# Shaping a minibinder against MraZ

The starting design is a 92-residue minibinder whose three helices rest against MraZ, a bacterial transcriptional regulator. All structures and binding outcomes here are computed by a model rather than measured.

Target sequence: MQVDYFERKLDDKRRLTMPAELREEFASGVVLTRGFGKYLHLYPRRVWDKEVESALQGSILDERIADLNVKFRRGKTASTLDQKQGRVTVEQHLLDYAGIDREIVAVRAGAYFRVMAADVADVD

Starting design: SEEEKEEEKMDLLFTAGVIDIIADLNQSAKNLDSMSEEEKEAQKEEYVEMLKETFKENGIPESPLAEKYLKEFAEVYLILFENIKKMAAEAQ

Backbone model:
């Protein structure tokens, strides 16, 4: 069963529970980053390493690599999926960036998910 | 300082844009080889304009520093385009 859309309410500790059907896909870990808009990118760690990290390594082999690495650490949270309940903590600065209070919508966009506030998803 | 906070905000928005470029280019990786130079330049300009609008939406004034970020964004797009195109060709 493939999941392309899901809705969740973050718990009191800002944790997002992954649907059971997605836990194998995210078993390698989770990367959350800022999107280019009021949303977050949610990547399986394997996809992040294969597609995003490798593109950055191959493209930026000079002084800009150091600057970009600092910038990426500011905008990125990498974590493991909680093995007991399939949860990942979303840092407050990411929630603030995306305008998320508690209710989120996640929509598959190719190899990753875009995560946004439930009310923003209804605007279109 | 206020200048440091503004620069940090530009850094974060720049980085978000870089991630979007990578995601978009990977989704269209098979087609990059067939893009003309004119199409590549047009797409580059679209991304630069998107960052410029994002700065504006976030209260960042036009400045020489902001212009430097926009110029660097264009350069990063071109670097990522070639690298992802190369990676896609090697996977084939």
């Amino acid at each position: 069963m493939q999941v392309d859309y899901f809705e969740r309410k973050l718990d009191d500790k800002r944790r997002l529970t992954m649907p059971a059907e997605l836990r194998e896909e995210f078993a390698s870990g989770v990367v959350l980053t800022r999107g280019f808009g009021k949303y977050l990118h949610l990547y399986p760690r394997r996809v992040w390493d294969k597609e995003v990290e490798s593109a950055l390594q191959g493209s930026i082999l000079d002084e800009r690599i150091a600057d970009l690495n600092v910038k990426f650490r500011r905008g990125k949270t990498a974590s493991t999926l909680d093995q007991k309940q399939g949860r990942v903590t979303v840092e407050q600065h990411l929630l603030d960036y995306a305008g998320i209070d508690r209710e989120i919508v996640a929509v598959r966009a190719g190899a990753y998910f875009r995560v946004m506030a439930a009310d923003v998803a209804d605007v279109d | 300082s206020e200048e440091e906070k503004e620069e940090e905000k530009m850094d974060l928005l720049f980085t978000a844009g870089v991630i979007d470029i990578i995601a978009d280019l990977n989704q269209s990786a098979k087609n990059l080889d067939s893009m003309s130079e004119e199409e590549k330049e047009a797409q580059k300009e679209e991304y630069v304009e998107m960052l410029k609008e994002t700065f504006k939406e976030n209260g960042i004034p036009e400045s020489p520093l902001a212009e430097k970020y926009l110029k660097e964004f264009a350069e990063v797009y071109l670097i990522l385009f070639e690298n992802i195109k190369k990676m896609a060709a090697e996977a084939q």

Helix 1 supplies much of the interface. Its Thr15, Val18 and Ile19 gather around target Phe72, while its Asp20 hydrogen-bonds to target Tyr39 and His41. Helix 2 covers a target loop at Phe36, and helix 3 lies against target Ser54 and Ala55.

Each mutant makes one change to the binder and is compared with the incumbent, the best design so far.

## Leu80→Ser

Problem: How does a small, polar serine fare in place of this helix 3 leucine?

Solution: The mutant ranks lower. Leucine rests against target Ala55, whereas serine finds no lasting partner, and binder Thr15 also loses touch with target Lys71. Serine is probably too short and polar to cover this nonpolar spot.

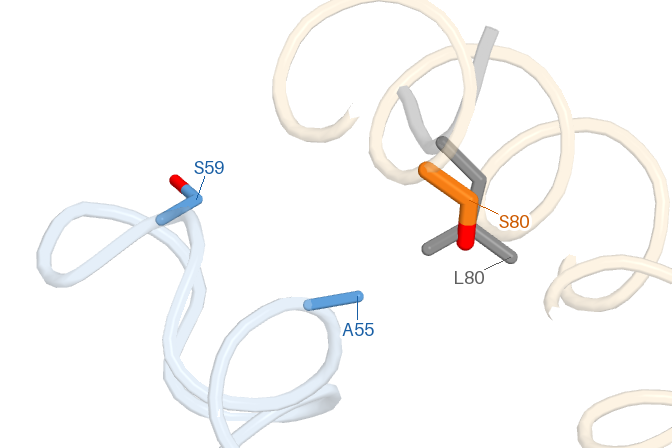
Leu80→Ser is shown near target Ala55 and Ser59, with the old side chain gray, the new one orange and target residues blue. Throughout, dashed lines are the polar contacts of just the one model drawn; the text follows the consensus of the predictions, so the two can differ.

## Ala23→Ile

Problem: What happens when this helix 1 alanine grows into isoleucine?

Solution: The design ranks far lower. Alanine sits against target Tyr112, but with isoleucine the binder cannot be placed reliably. A likely reading is that the space holds a methyl group but not a bulky, branched side chain.

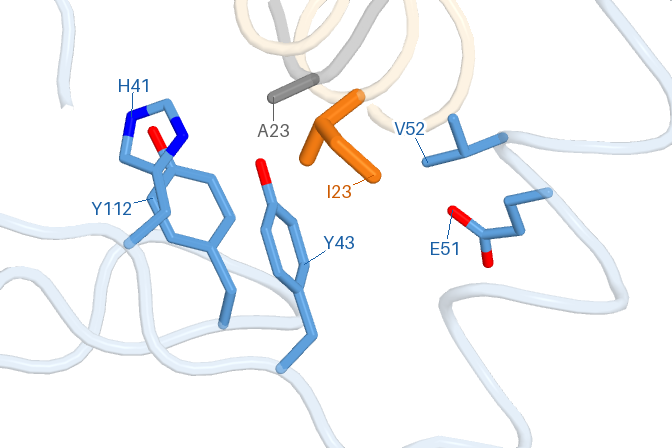
Ala23→Ile is shown among target His41, Tyr43, Val52 and Tyr112.

## Met87→Arg

Problem: Does a positive charge late in helix 3 alter the ranking?

Solution: The ranking stays about level, and methionine is kept. Packing against target Ser54 gives way to a hydrogen bond with the same residue. Elsewhere, binder Val76 gains contact with target Ile65 and binder Glu75 loses its salt bridge to target Arg64, among other exchanges that may cancel out.

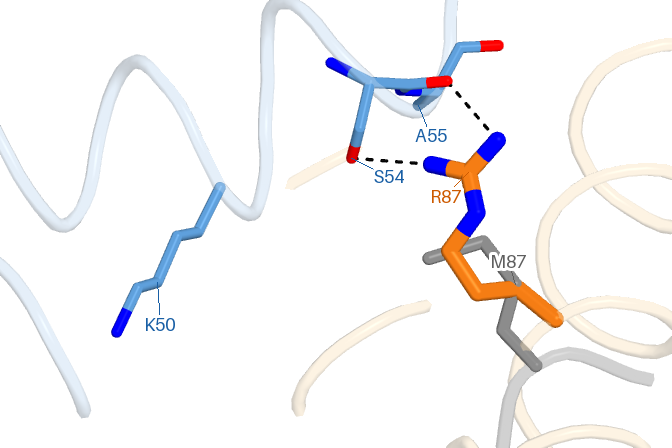
Met87→Arg appears beside target Lys50, Ser54 and Ala55.

## Val18→Glu

Problem: How does glutamate compare with this valine in helix 1?

Solution: It ranks lower. Valine meets the ring of target Phe72, while glutamate only grazes target Leu68. The change gives up a hydrophobic contact and probably pays for bringing a charge among nonpolar side chains.

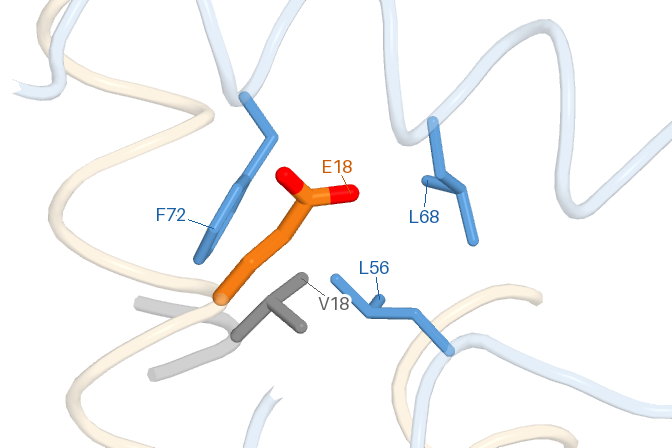
Val18→Glu is drawn with target Leu56, Leu68 and Phe72.

## Ile22→Val

Problem: What follows from trimming one carbon off this helix 1 side chain?

Solution: The mutant roughly ties with the incumbent, so isoleucine stays. Valine keeps target Val52 and Ala55 but no longer reaches Leu56, and a few contacts shift elsewhere. The shorter branched side chain seems to preserve enough of the hydrophobic fit.

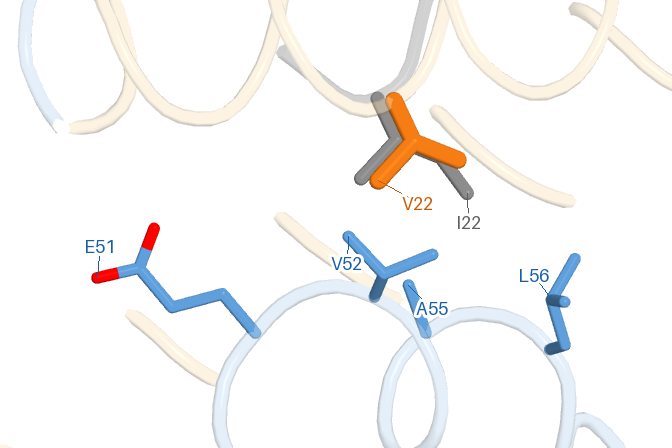
Ile22→Val is shown alongside target Val52, Ala55 and Leu56.

## Asp20→Val

Problem: Where does the design land when this helix 1 acid becomes nonpolar?

Solution: It ranks far lower. Aspartate lies against target Phe36 and hydrogen-bonds to Tyr39 and His41, whereas the mutant yields no dependable binding arrangement. A valine side chain cannot form those bonds, which plausibly explains the fall.

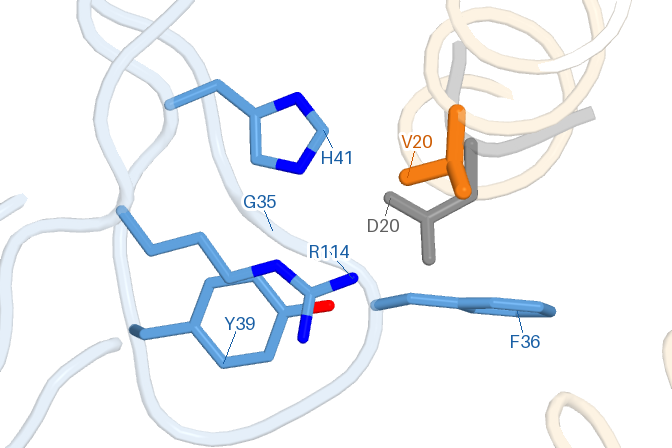
Asp20→Val appears with target Phe36, Tyr39, His41 and Arg114.

## Leu80→His

Problem: How does a histidine ring do at this helix 3 position?

Solution: This mutant ranks far lower than the incumbent. Leucine covers target Ala55, but with histidine the binder's placement becomes uncertain. A rigid, polar ring is presumably a poor match for the alanine's methyl group.

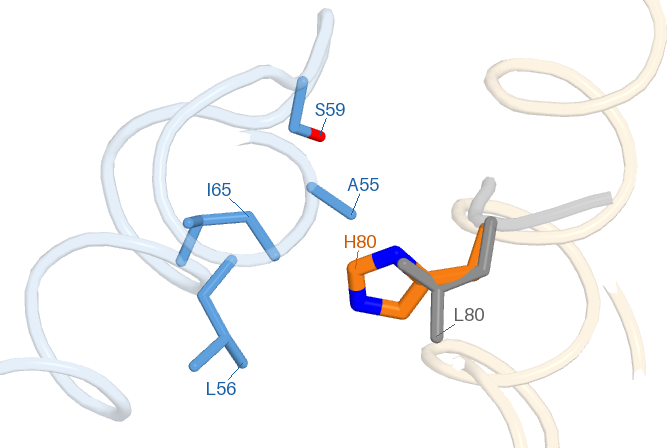
Leu80→His is drawn near target Ala55, Leu56, Ser59 and Ile65.

## Asp11→Trp

Problem: What comes of exchanging this helix 1 acid for a large aromatic residue?

Solution: A lower rank results. The salt bridge to target Arg74 is replaced by packing against target Lys71, which binder Thr15 stops touching. Binder Ala16 picks up target Gly35, but the new packing apparently does not repay the lost charge pair.

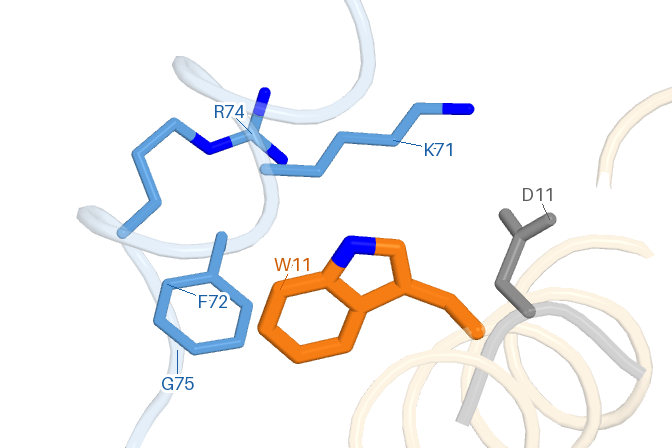
Asp11→Trp is shown beside target Lys71, Phe72 and Arg74.

## Leu12→Phe

Problem: How does an aromatic ring compare with this leucine in helix 1?

Solution: Phenylalanine ranks lower. Both side chains lean on target Arg34, and binder Ala16 gains target Gly35. However, binder Asp11 loses its salt bridge to target Arg74, and binder Gln27 its hydrogen bond to the backbone of target Ala109. The ring may nudge the helix out of position.

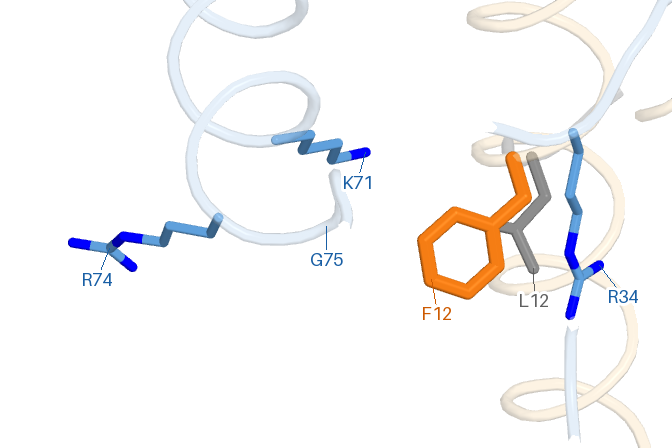
Leu12→Phe appears near target Arg34, Lys71 and Arg74.

## Ala16→Leu

Problem: What is the effect of enlarging this helix 1 alanine to leucine?

Solution: The rank drops far lower. Alanine nestles against Arg34 on a target strand, and with leucine the model cannot settle on a trustworthy complex. The helix probably passes too close to the target here to admit extra bulk.

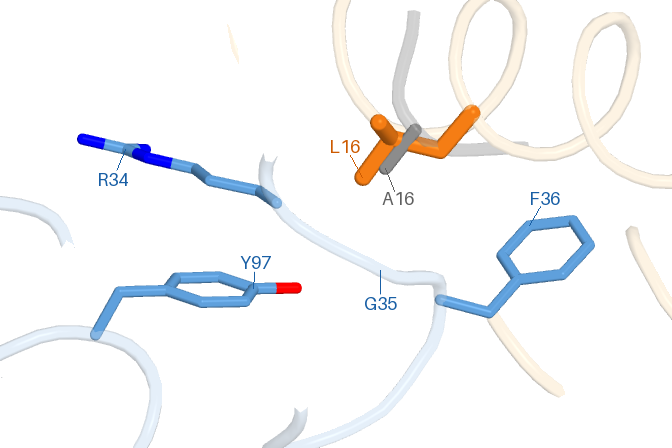
Ala16→Leu is drawn with target Arg34, Gly35, Phe36 and Tyr97.

## Ala16→Phe

Problem: How does a flat phenyl ring fare at the same position?

Solution: It too ranks far lower. No reliable complex emerges to show what replaces alanine's contact with target Arg34. Since aliphatic and aromatic replacements fare alike, size is the likely obstacle.

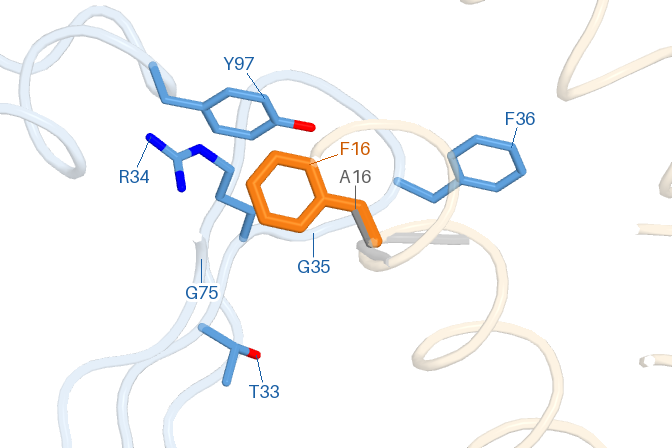
Ala16→Phe is overlaid on the earlier design's pose, near target Thr33, Arg34, Gly35 and Tyr97.

## Glu72→Asp

Problem: Does shortening this acid in helix 3 move the design?

Solution: Its rank is essentially unchanged, and the starting design remains the incumbent. Glutamate only brushes target Lys71, while aspartate forms a salt bridge with target Arg64, and binder Ala16 adds target Gly35. The contacts do not explain why these gains bring no benefit.

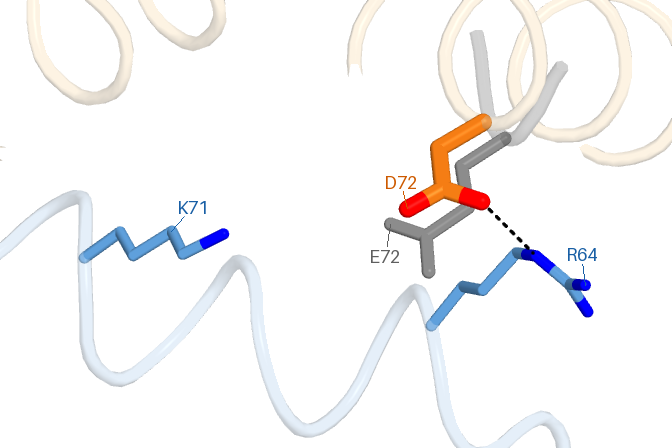
Glu72→Asp is shown with target Arg64 and Lys71.

## Asp20→Glu

Problem: Does lengthening this acid in helix 1 move the design?

Solution: The mutant ranks higher and becomes the incumbent. Glutamate keeps the contact with target Phe36 and the hydrogen bonds to Tyr39 and His41. It also packs against target Tyr39 and forms a salt bridge with Arg114. The extra methylene appears to carry the charge to the arginine without sacrificing existing partners.

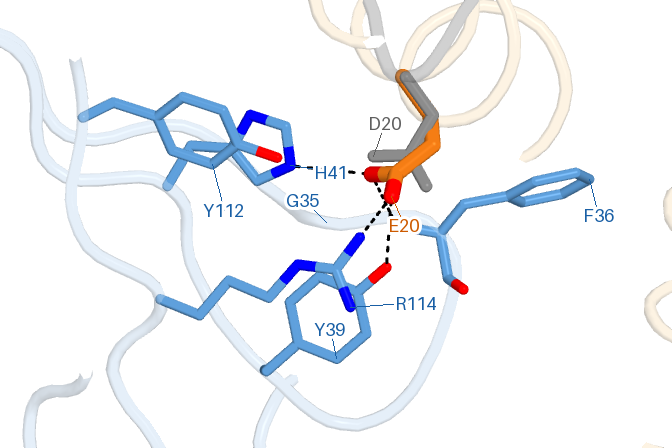
Asp20→Glu appears among target Phe36, Tyr39, His41 and Arg114.

## Glu20→Asn

Problem: How does a neutral amide compare with the newly adopted glutamate?

Solution: Asparagine ranks lower, so glutamate stays. Contact with target Phe36 survives, but the interactions with target Tyr39, His41 and Arg114 disappear. Polarity alone seems insufficient at a site that rewards negative charge and reach.

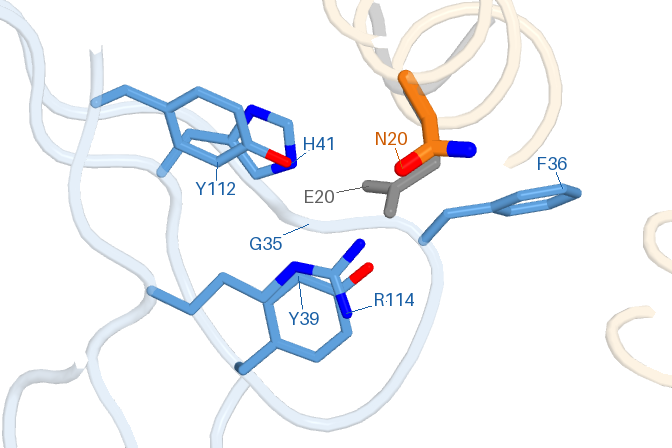
Glu20→Asn is drawn beside target Phe36, Tyr39, His41 and Arg114.

## Leu80→Arg

Problem: With binder Glu20 in place, what does a long, charged side chain do here in helix 3?

Solution: The design ranks far lower. Arginine hydrogen-bonds to the backbone of target Ala55 instead of packing against that residue. Binder Ile19, Asn26 and Ile79 also lose target Thr33, Glu51 and Ile65, respectively. Together with serine and histidine, this suggests that the position needs a nonpolar side chain.

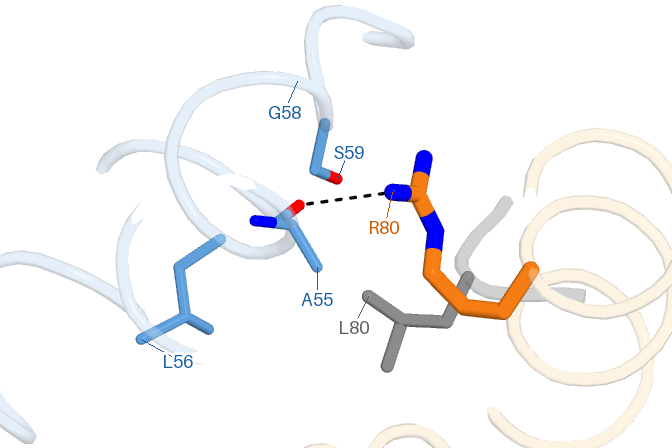
Leu80→Arg is shown near target Ala55, Leu56, Gly58 and Ser59.

## Leu12→Ile

Problem: What happens when this helix 1 leucine is swapped for its isomer?

Solution: Isoleucine ranks higher and is carried forward. It retains the contact with target Arg34 and adds one with target Tyr97. Given the result with phenylalanine, the gain probably comes from a better-fitting shape without extra bulk.

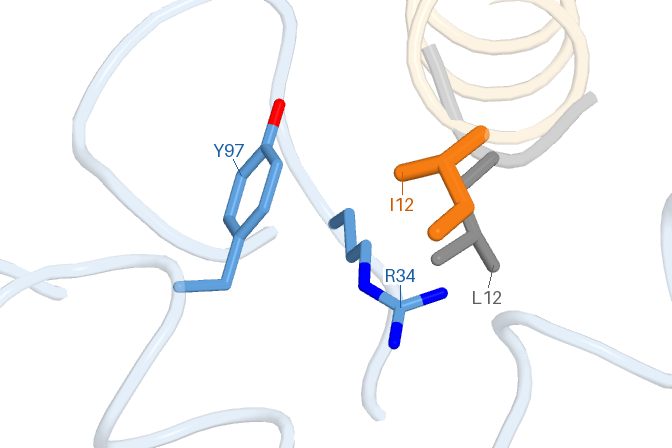
Leu12→Ile appears with target Arg34 and Tyr97.

## Asp20→Glu and Leu12→Ile together

The best design carries these two changes. It ranks far higher than the starting design, and its interface is predicted with confidence.

Final design: SEEEKEEEKMDILFTAGVIEIIADLNQSAKNLDSMSEEEKEAQKEEYVEMLKETFKENGIPESPLAEKYLKEFAEVYLILFENIKKMAAEAQ

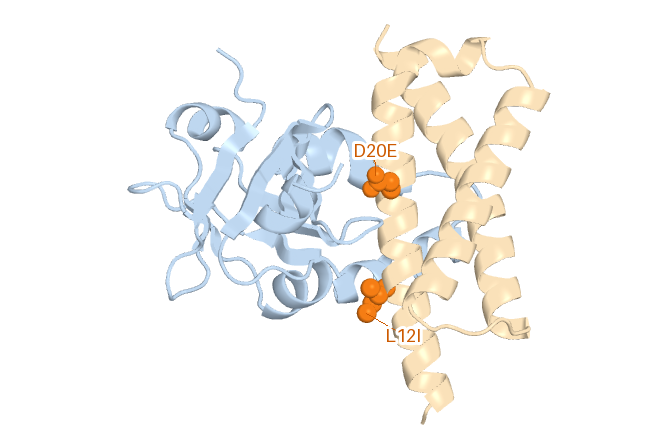
The whole final complex shows the target in pale blue, the binder in pale orange and the changed side chains, Ile12 and Glu20, as orange spheres.

## What MraZ wants from a binder

The predictions favor a largely nonpolar face on helix 1. Binder Thr15, Val18 and Ile19 surround target Phe72, and position 22 takes isoleucine or valine against target Val52 and Ala55. At binder position 12, isoleucine does best of those tried, touching target Arg34 and Tyr97.

Acids are favored at two binder positions. Glu20 links target Tyr39, His41 and Arg114, while Asp11 pairs with target Arg74 at the start and Lys71 in the final design.

On helix 3, the predictions prefer binder Leu80 against target Ala55, while binder positions 72 and 87 each tolerate the one change tried. Binder Met50, Leu51 and Thr54 cover target Phe36, though no mutant tests them.

For predicted binding, the changes to avoid are bulk at binder Ala16 or Ala23, aromatic rings at 11 or 12, an acid at 18, polar side chains at 80, and loss of the negative charge at 20.